# Reading a Nanobody Interface, One Mutation at a Time

The target is 2-amino-4-hydroxy-6-hydroxymethyldihydropteridine pyrophosphokinase from Prevotellaceae.

Target sequence: MSKKRQLILALGTNHHRQENMRLAQAHLHDLLRDIEFSSSALTAAIGEFPGTYLNCVGRATTSLMLCELQTKFKAIEASCGDSREKREAGCIEMDIDILKYGEERLHEADWDRAYIQRLLIELYSR

Starting nanobody, numbered sequentially along the chain: QVQLVESGGGLVQAEGSLRLSCLVSGDISVILEMGWYRQAPGKQREFVARIRLNGSTAYADSVRGRFTISKDNSKKTLYLQMGSLQPEDTAVYYCRLEGFRIYWGQGTQVTVSS

Predicted starting complex, target first:
Amino acid sequence: MSKKRQLILALGTNHHRQENMRLAQAHLHDLLRDIEFSSSALTAAIGEFPGTYLNCVGRATTSLMLCELQTKFKAIEASCGDSREKREAGCIEMDIDILKYGEERLHEADWDRAYIQRLLIELYSR
Amino acid sequence: QVQLVESGGGLVQAEGSLRLSCLVSGDISVILEMGWYRQAPGKQREFVARIRLNGSTAYADSVRGRFTISKDNSKKTLYLQMGSLQPEDTAVYYCRLEGFRIYWGQGTQVTVSS
Repeated sequence: MSKKRQLILALGTNHHRQENMRLAQAHLHDLLRDIEFSSSALTAAIGEFPGTYLNCVGRATTSLMLCELQTKFKAIEASCGDSREKREAGCIEMDIDILKYGEERLHEADWDRAYIQRLLIELYSR
Repeated sequence: QVQLVESGGGLVQAEGSLRLSCLVSGDISVILEMGWYRQAPGKQREFVARIRLNGSTAYADSVRGRFTISKDNSKKTLYLQMGSLQPEDTAVYYCRLEGFRIYWGQGTQVTVSS
């Protein structure tokens, strides 16, 4: 029997924000049947990409390997219109980051960000 | 700053019971999830049980129906009630706290003799 692992995701977009968030969440539901999302929240840009971001976090379980997940998430980002050209121009149609896979923490700096913390508390309180 | 201290381990006969405790000390902003993990000699650390902020619980298949996880927020203590213990349950049991950081306890030995 395939091993099920806990998964925490962060989704962010600064372009076509509501539409891309809806589309990404729909694709993720198809891939991860038990996924639960926080509410979406607006934040100011952090780091090199300007503008206002719409963000959420999601929690699921998966039997997929980390590399398989990364490949599938890149495909979902692309289906939202993500490309290297757009990212270089500061346009983030969709960014799906893995924050936790099983017991492994990823993107450690993100766990210290206030908006991530607020959305995680919301998600775990449900 | 944050410390987890397990207690309640020991030697017990098969079919016996033990209750493990994990005391949380220090200043922590939020506890998203707490859980118990175990590691037998020569094996990987494995999940046993967890309890989330909202009180929901989950158990590994190997312990479901025999073990019960609970917490006492006023005492900042996590519990694992272990019943119907078998030699296969022999391991070091670790408390894990998931906040915005992950904390582990030092572990407590549980030995189940046949």

Every structure and every binding outcome below is inferred by computation; nothing here was measured.

## The second and third loops

The first variant carries three mutations, R52Y, N54Y and R96Y, and the current lead is the starting design. In the second loop, the binder's R52 hydrogen-bonds to the target's Q6 and lies against Y124 and R59, the latter a like charge. N54 contacts S125 and R126, and its side chain hydrogen-bonds to the backbone of R126. In the third loop, R96 forms a salt bridge with E103, with the like-charged K100 nearby.

The triple mutation is predicted to leave the binder's hold on the target far looser than the current lead's, so the starting design stays in place. The model settles on no reliable arrangement, so the new contacts can't be read. One likely factor is that tyrosine at 96 has no positive charge to offer E103, though the three changes can't be separated.

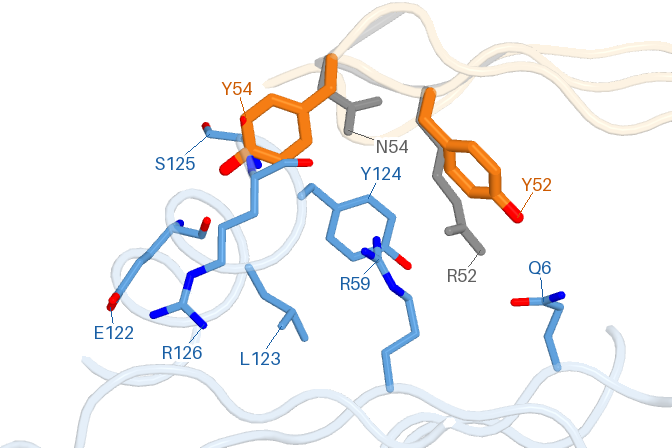
Binder mutations R52Y and N54Y modelled onto the lead's pose, with old side chains gray, new ones orange, and target residues including Q6, R59, Y124 and R126 blue. In every panel, a dashed line is a polar contact in that particular model; the discussion ignores those that don't recur across predictions.

The next variant makes a single mutation, F100Q, in the third loop. F100 rests on the target's Q117 and I121, while its backbone hydrogen-bonds to R105.

F100Q renders the binder far less sticky toward the target, by prediction, and the lead is unchanged. Again no dependable pose emerges. Since nothing else changed, the loss belongs to this position: glutamine is polar and has no aromatic ring, which probably suits the greasy surface of I121 poorly.

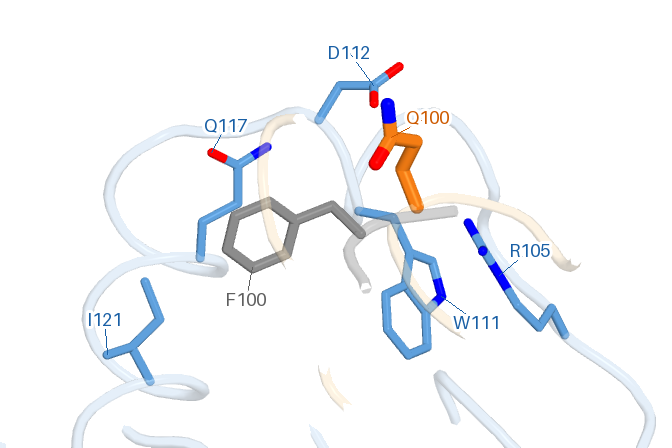
Binder mutation F100Q beside target residues R105, W111, D112, Q117 and I121.

Another variant combines N54V, G99H and I102E. N54 has the contacts already described. G99 reaches R105 through a backbone hydrogen bond, and I102, near the end of the third loop, rests against R105.

If these three mutations are introduced into the binder, binding to the target is predicted to weaken greatly. The lead holds its place. The new contacts are unresolved, but valine's side chain can't hydrogen-bond as asparagine's does, which may be part of the cost. How much G99H or I102E contributes is unknown.

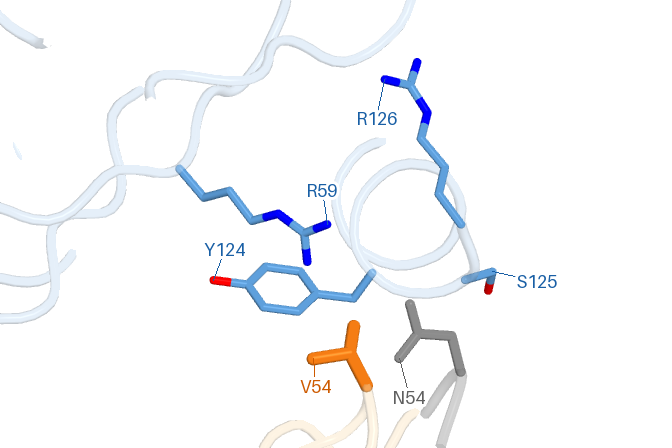
Binder mutation N54V beside target residues R59, Y124, S125 and R126.

## The second loop against Y124

This variant pairs R52W with L53I. R52 has the Q6, R59 and Y124 contacts described earlier, and its neighbor L53 lies against Y124 and S125.

Judged against the current lead, the variant's hold on the target is predicted to be much firmer, and it becomes the new lead. W52 and I53 both rest on Y124, and the contacts with Q6, R59 and S125 are gone. Elsewhere, the binder's E33 now pairs with K100 and its R50 with E103, both as salt bridges. A plausible reason is that tryptophan offers Y124 a broad aromatic surface and takes a positive charge away from R59. The share owed to L53I can't be isolated.

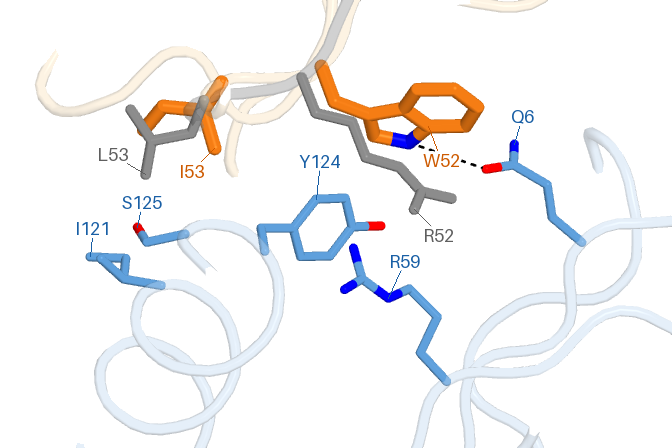
Binder mutations R52W and L53I beside target residues Q6, R59, I121, Y124 and S125.

The next variant joins N54R to F100I. In the lead, N54 still contacts S125 and R126, with its side chain bonded to the backbone of R126. F100 still covers Q117 and I121, and its backbone still bonds to R105.

Binding strength for this variant seems far lower than for the current lead, according to the prediction, so the lead remains. The whole pose shifts. R54 forms a salt bridge with the target's E36 but also crowds R59, while I100 keeps the backbone bond to R105 and touches Q117 and L120. W52 loses Y124, and Y37 no longer rests against E103. Placing arginine near the like-charged R59 may help push the binder out of position, although F100I could be responsible too.

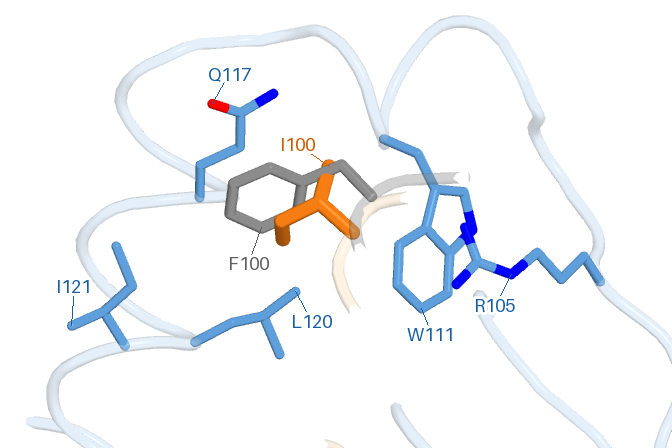
Binder mutation F100I beside target residues R105, W111, Q117, L120 and I121.

## The first loop and its greasy patch

Here the mutations are L32Q and R96S. L32, in the first loop, nestles against the target's I121 and Y124. R96 keeps its salt bridge with E103 and its uneasy closeness to K100.

Together, L32Q and R96S are predicted to leave the binder with a far looser grip than the current lead, which is kept. No trustworthy pose shows where the new side chains go. Glutamine puts a polar group where leucine met greasy surface, a likely handicap, but the loss of charge at 96 is mixed in with it.

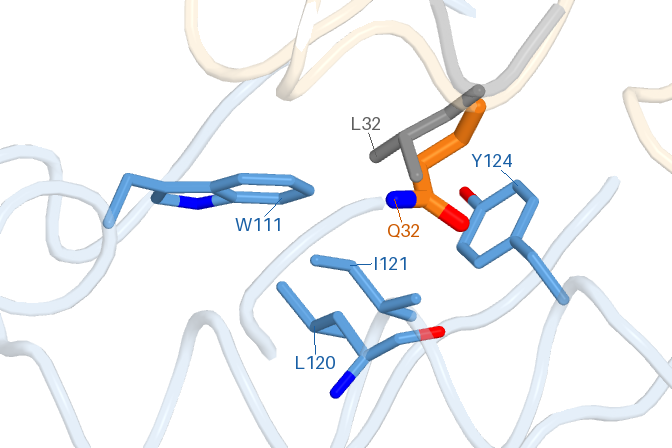
Binder mutation L32Q modelled onto the lead's pose, near target residues W111, L120, I121 and Y124.

The same leucine changes alone in the next variant, L32E. The contacts at stake are again those with I121 and Y124.

L32E makes the binder much less sticky toward the target in the prediction, and the lead stands. The new contacts remain unclear. With only one mutation, the effect can be assigned to position 32: a negative charge is probably costly beside the hydrophobic I121.

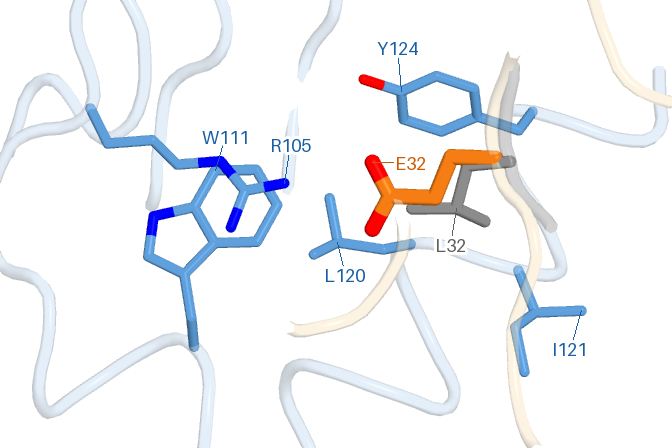
Binder mutation L32E modelled onto the lead's pose, near target residues R105, W111, L120, I121 and Y124.

A further variant combines L32D with E98I. L32 sits as before. E98, in the third loop, forms salt bridges with the target's K100 and R105 and also lies against R105.

With L32D and E98I introduced, binding is expected to weaken greatly, and the lead is retained. The pose is too uncertain to show replacement contacts. Isoleucine has no charge with which to answer K100 and R105, a plausible part of the loss, but the new aspartate at 32 may matter as much.

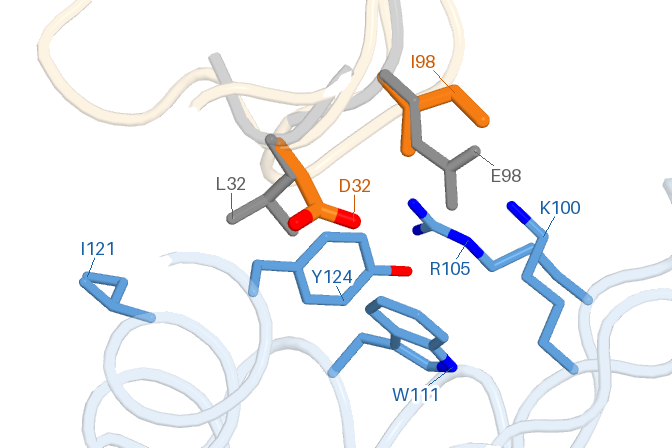
Binder mutations L32D and E98I modelled onto the lead's pose, near target residues K100, R105, W111, I121 and Y124.

## The charged third loop

Now E98 changes alone, to aspartate: E98D. The old side chain bridges K100 and R105 and rests against R105.

Judged against the current lead, the E98D variant's hold is predicted to be firmer, and it becomes the new lead. D98 keeps both salt bridges but not the broader contact with R105. R96 adds a hydrogen bond to the backbone of E103, while N54 stops resting on R126. Aspartate retains the negative charge on a shorter side chain, which perhaps lets the loop settle better.

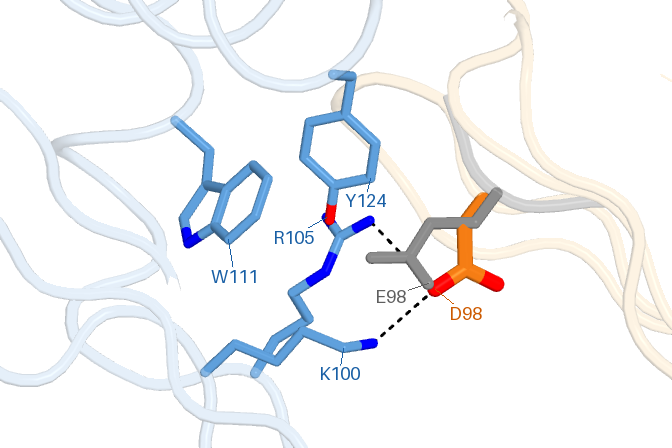
Binder mutation E98D beside target residues K100, R105, W111 and Y124.

The next variant brings R50N, G99W and I102E. R50, at the start of the second loop, forms a salt bridge with E103. G99 has its backbone bond to R105, and I102 rests against that same arginine.

Binding strength for this triple variant seems far lower than for the current lead, as modelled, and the lead does not change. The new side chains have no settled contacts. Asparagine can't replace R50's charge opposite E103, which may contribute, but the mutations can't be told apart.

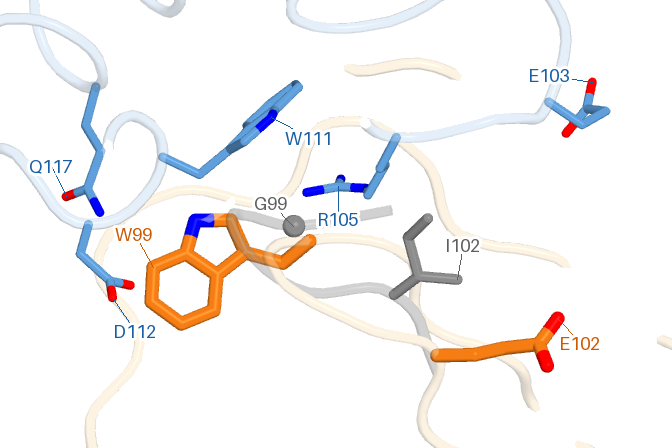
Binder mutations G99W and I102E beside target residues E103, R105, W111, D112 and Q117.

This variant contains R50Q, D98Q and F100Y. R50 pairs with E103, D98 pairs with K100 and R105, and F100 covers Q117 and I121 while its backbone bonds to R105.

The combination is predicted to hold the target far more loosely than the current lead does, so the lead is kept. No clear pose comes out. Two charged side chains become neutral, which likely sacrifices salt bridges. Whether tyrosine at 100 is harmful by itself stays open.

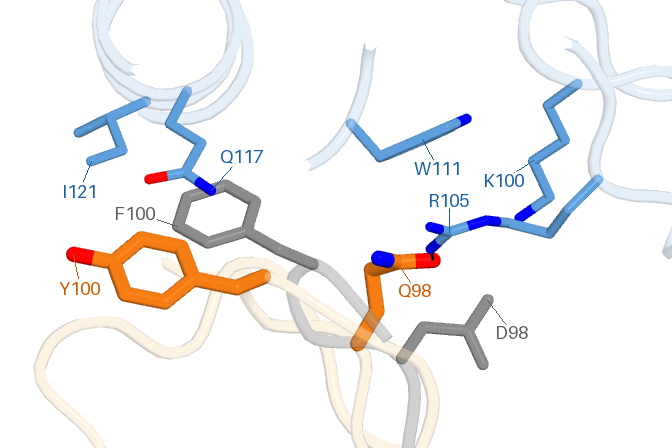
Binder mutations D98Q and F100Y beside target residues K100, R105, W111, Q117 and I121.

## Across all three loops

One mutation falls in each loop here: L32V, W52N and I102N. L32 meets I121 and Y124, W52 lies on Y124, and I102 rests against R105.

The three mutations render the binder far less sticky toward the target, by prediction, and the lead stays. Their new contacts can't be read. Each replacement is smaller than the residue it replaces, so lost contact area is a reasonable suspicion, with no way to divide the blame.

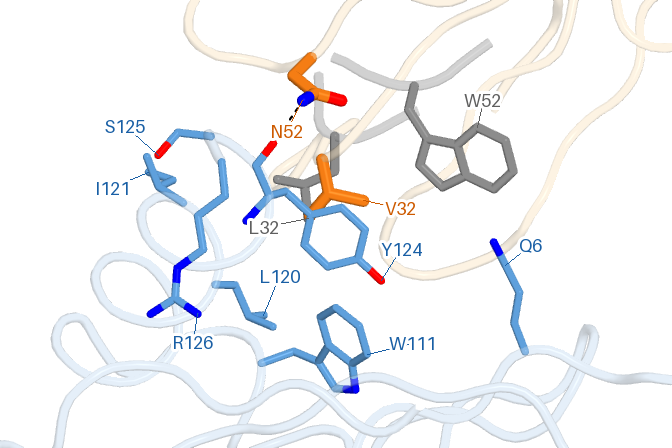
Binder mutations L32V and W52N beside target residues including L120, I121, Y124 and S125.

The next variant carries S29N, A58G and G99S. S29 in the first loop and A58 at the end of the second have no steady contact with the target. G99 has its backbone bond to R105.

If these mutations are introduced, binding to the target is predicted to improve, and the variant becomes the new lead. None of the three new residues has a steady target contact. L32 moves from I121 to L120, F47 gains contact with E103, R50 comes near the like-charged K100, and R96 loses both its links to E103. These contacts don't explain the gain.

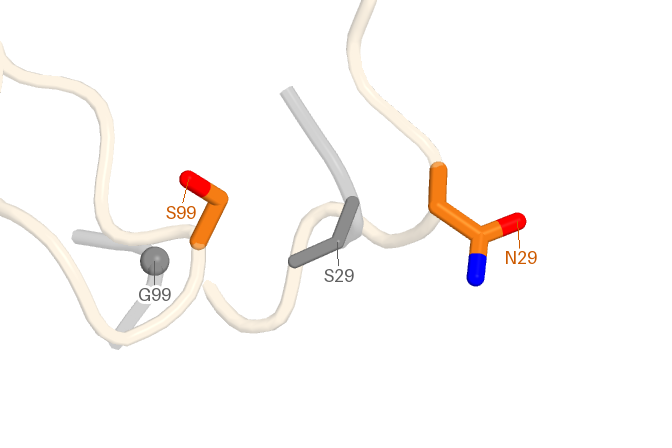
Binder mutations S29N and G99S, with no target residue close enough to be drawn.

## Positions 52 and 53, and the third loop

Two earlier changes are reversed in this variant: I53L and S99G. I53 rests on Y124, while S99 has no steady target contact.

Judged against the current lead, this variant's hold is predicted to be much looser, and the lead remains. L53 touches Y124 and S125, G99 regains its backbone bond to R105, and D98 regains K100. Yet N54's side chain loses its bond to the backbone of Y124, and L32 loses L120. The regained contacts would suggest a milder result, so the size of the loss is unexplained.

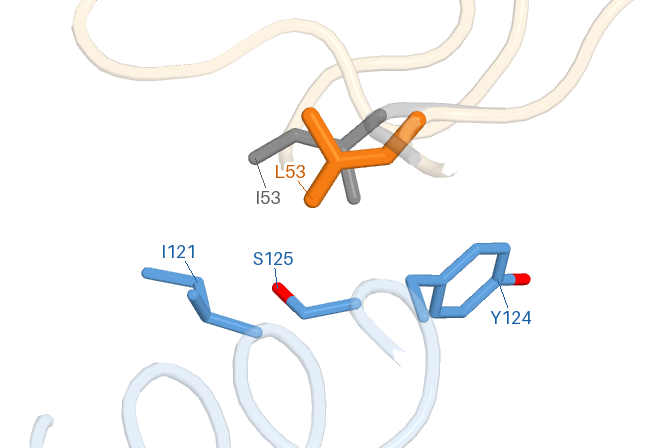
Binder mutation I53L beside target residues I121, Y124 and S125.

The next variant pairs W52I with I102T. W52 lies on Y124, and I102 rests against R105.

Binding strength seems far lower than for the current lead in the prediction, and the lead is unchanged. I52 still touches Y124, and T102 hydrogen-bonds to R105, but N54 loses its contacts with Y124. Isoleucine lacks tryptophan's aromatic surface, a possible reason, though I102T may share the blame.

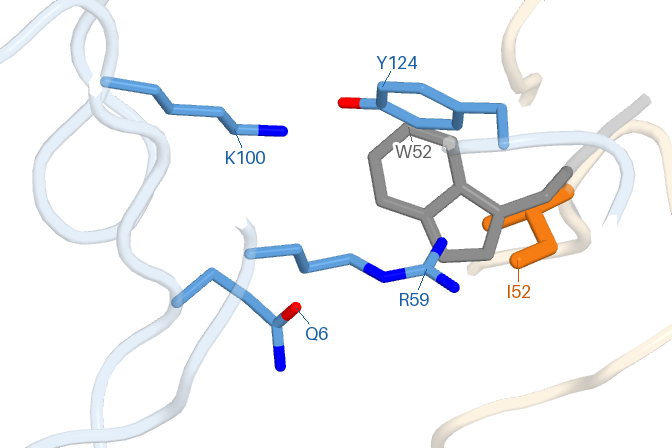
Binder mutation W52I beside target residues Q6, R59, K100 and Y124.

This variant combines D98T with I102L. D98 now forms a salt bridge with R105 alone, and I102 rests against the same residue.

D98T and I102L are predicted to leave the hold far looser than the current lead's, which is kept once more. The new contacts are unresolved. Threonine carries no charge to pair with R105, a likely weakness, while the effect of leucine at 102 can't be singled out.

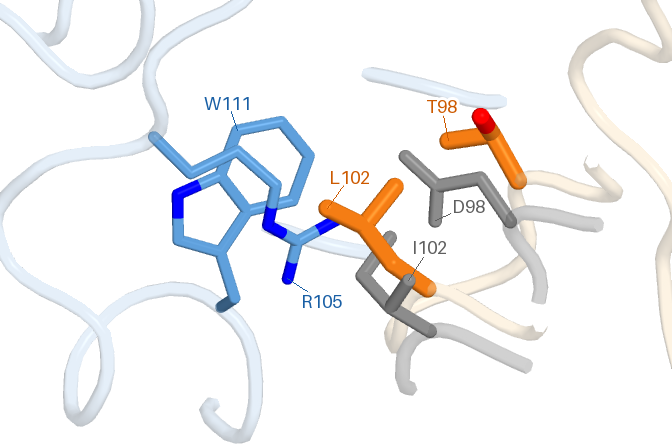
Binder mutations D98T and I102L beside target residues R105 and W111.

## The complete design

The overall best is the variant that added S29N, A58G and G99S to R52W, L53I and E98D. It is predicted to bind far more strongly than the starting design.

Final nanobody sequence: QVQLVESGGGLVQAEGSLRLSCLVSGDINVILEMGWYRQAPGKQREFVARIWINGSTGYADSVRGRFTISKDNSKKTLYLQMGSLQPEDTAVYYCRLDSFRIYWGQGTQVTVSS

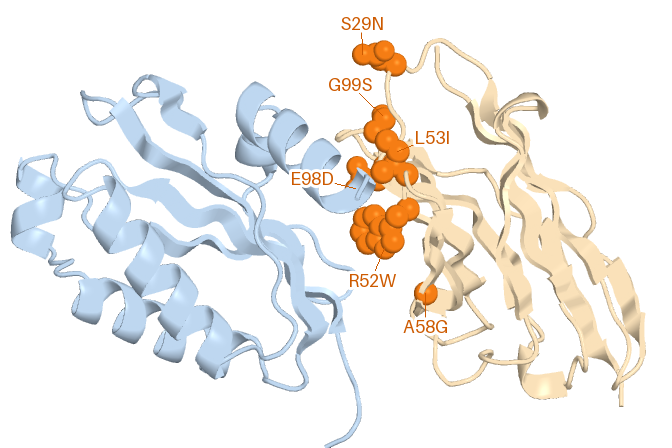
The whole final complex, with the target pale blue, the binder pale orange, and the side chains that differ from the start shown as orange spheres.

## What this target wants from a binder

The predictions favor a greasy, aromatic surface flanked by well-placed charges. At 32, leucine serves best among the residues tried; glutamate alone is costly, and polar or smaller replacements fail in company. At 100, phenylalanine suits the patch around Q117 and I121, and glutamine alone is clearly unfavorable.

Against Y124, tryptophan at 52 with isoleucine at 53 is the favored pair, though their separate shares are unknown. Asparagine at 54 is worth keeping: every variant that replaces it does far worse, always alongside other mutations.

Position 98 wants a negative charge facing R105, and aspartate is predicted to beat glutamate there. Arginine at 50, opposite E103, also looks worth keeping, as does isoleucine at 102, but neither was tested alone. Serine at 99 appears only in combinations, so its value is unsettled.

What to avoid, on these predictions, is charge or polarity in the greasy patch, and neutral side chains where the target presents R105. Contacts are a guide rather than a guarantee: some variants gain contacts and are still predicted to bind far less well.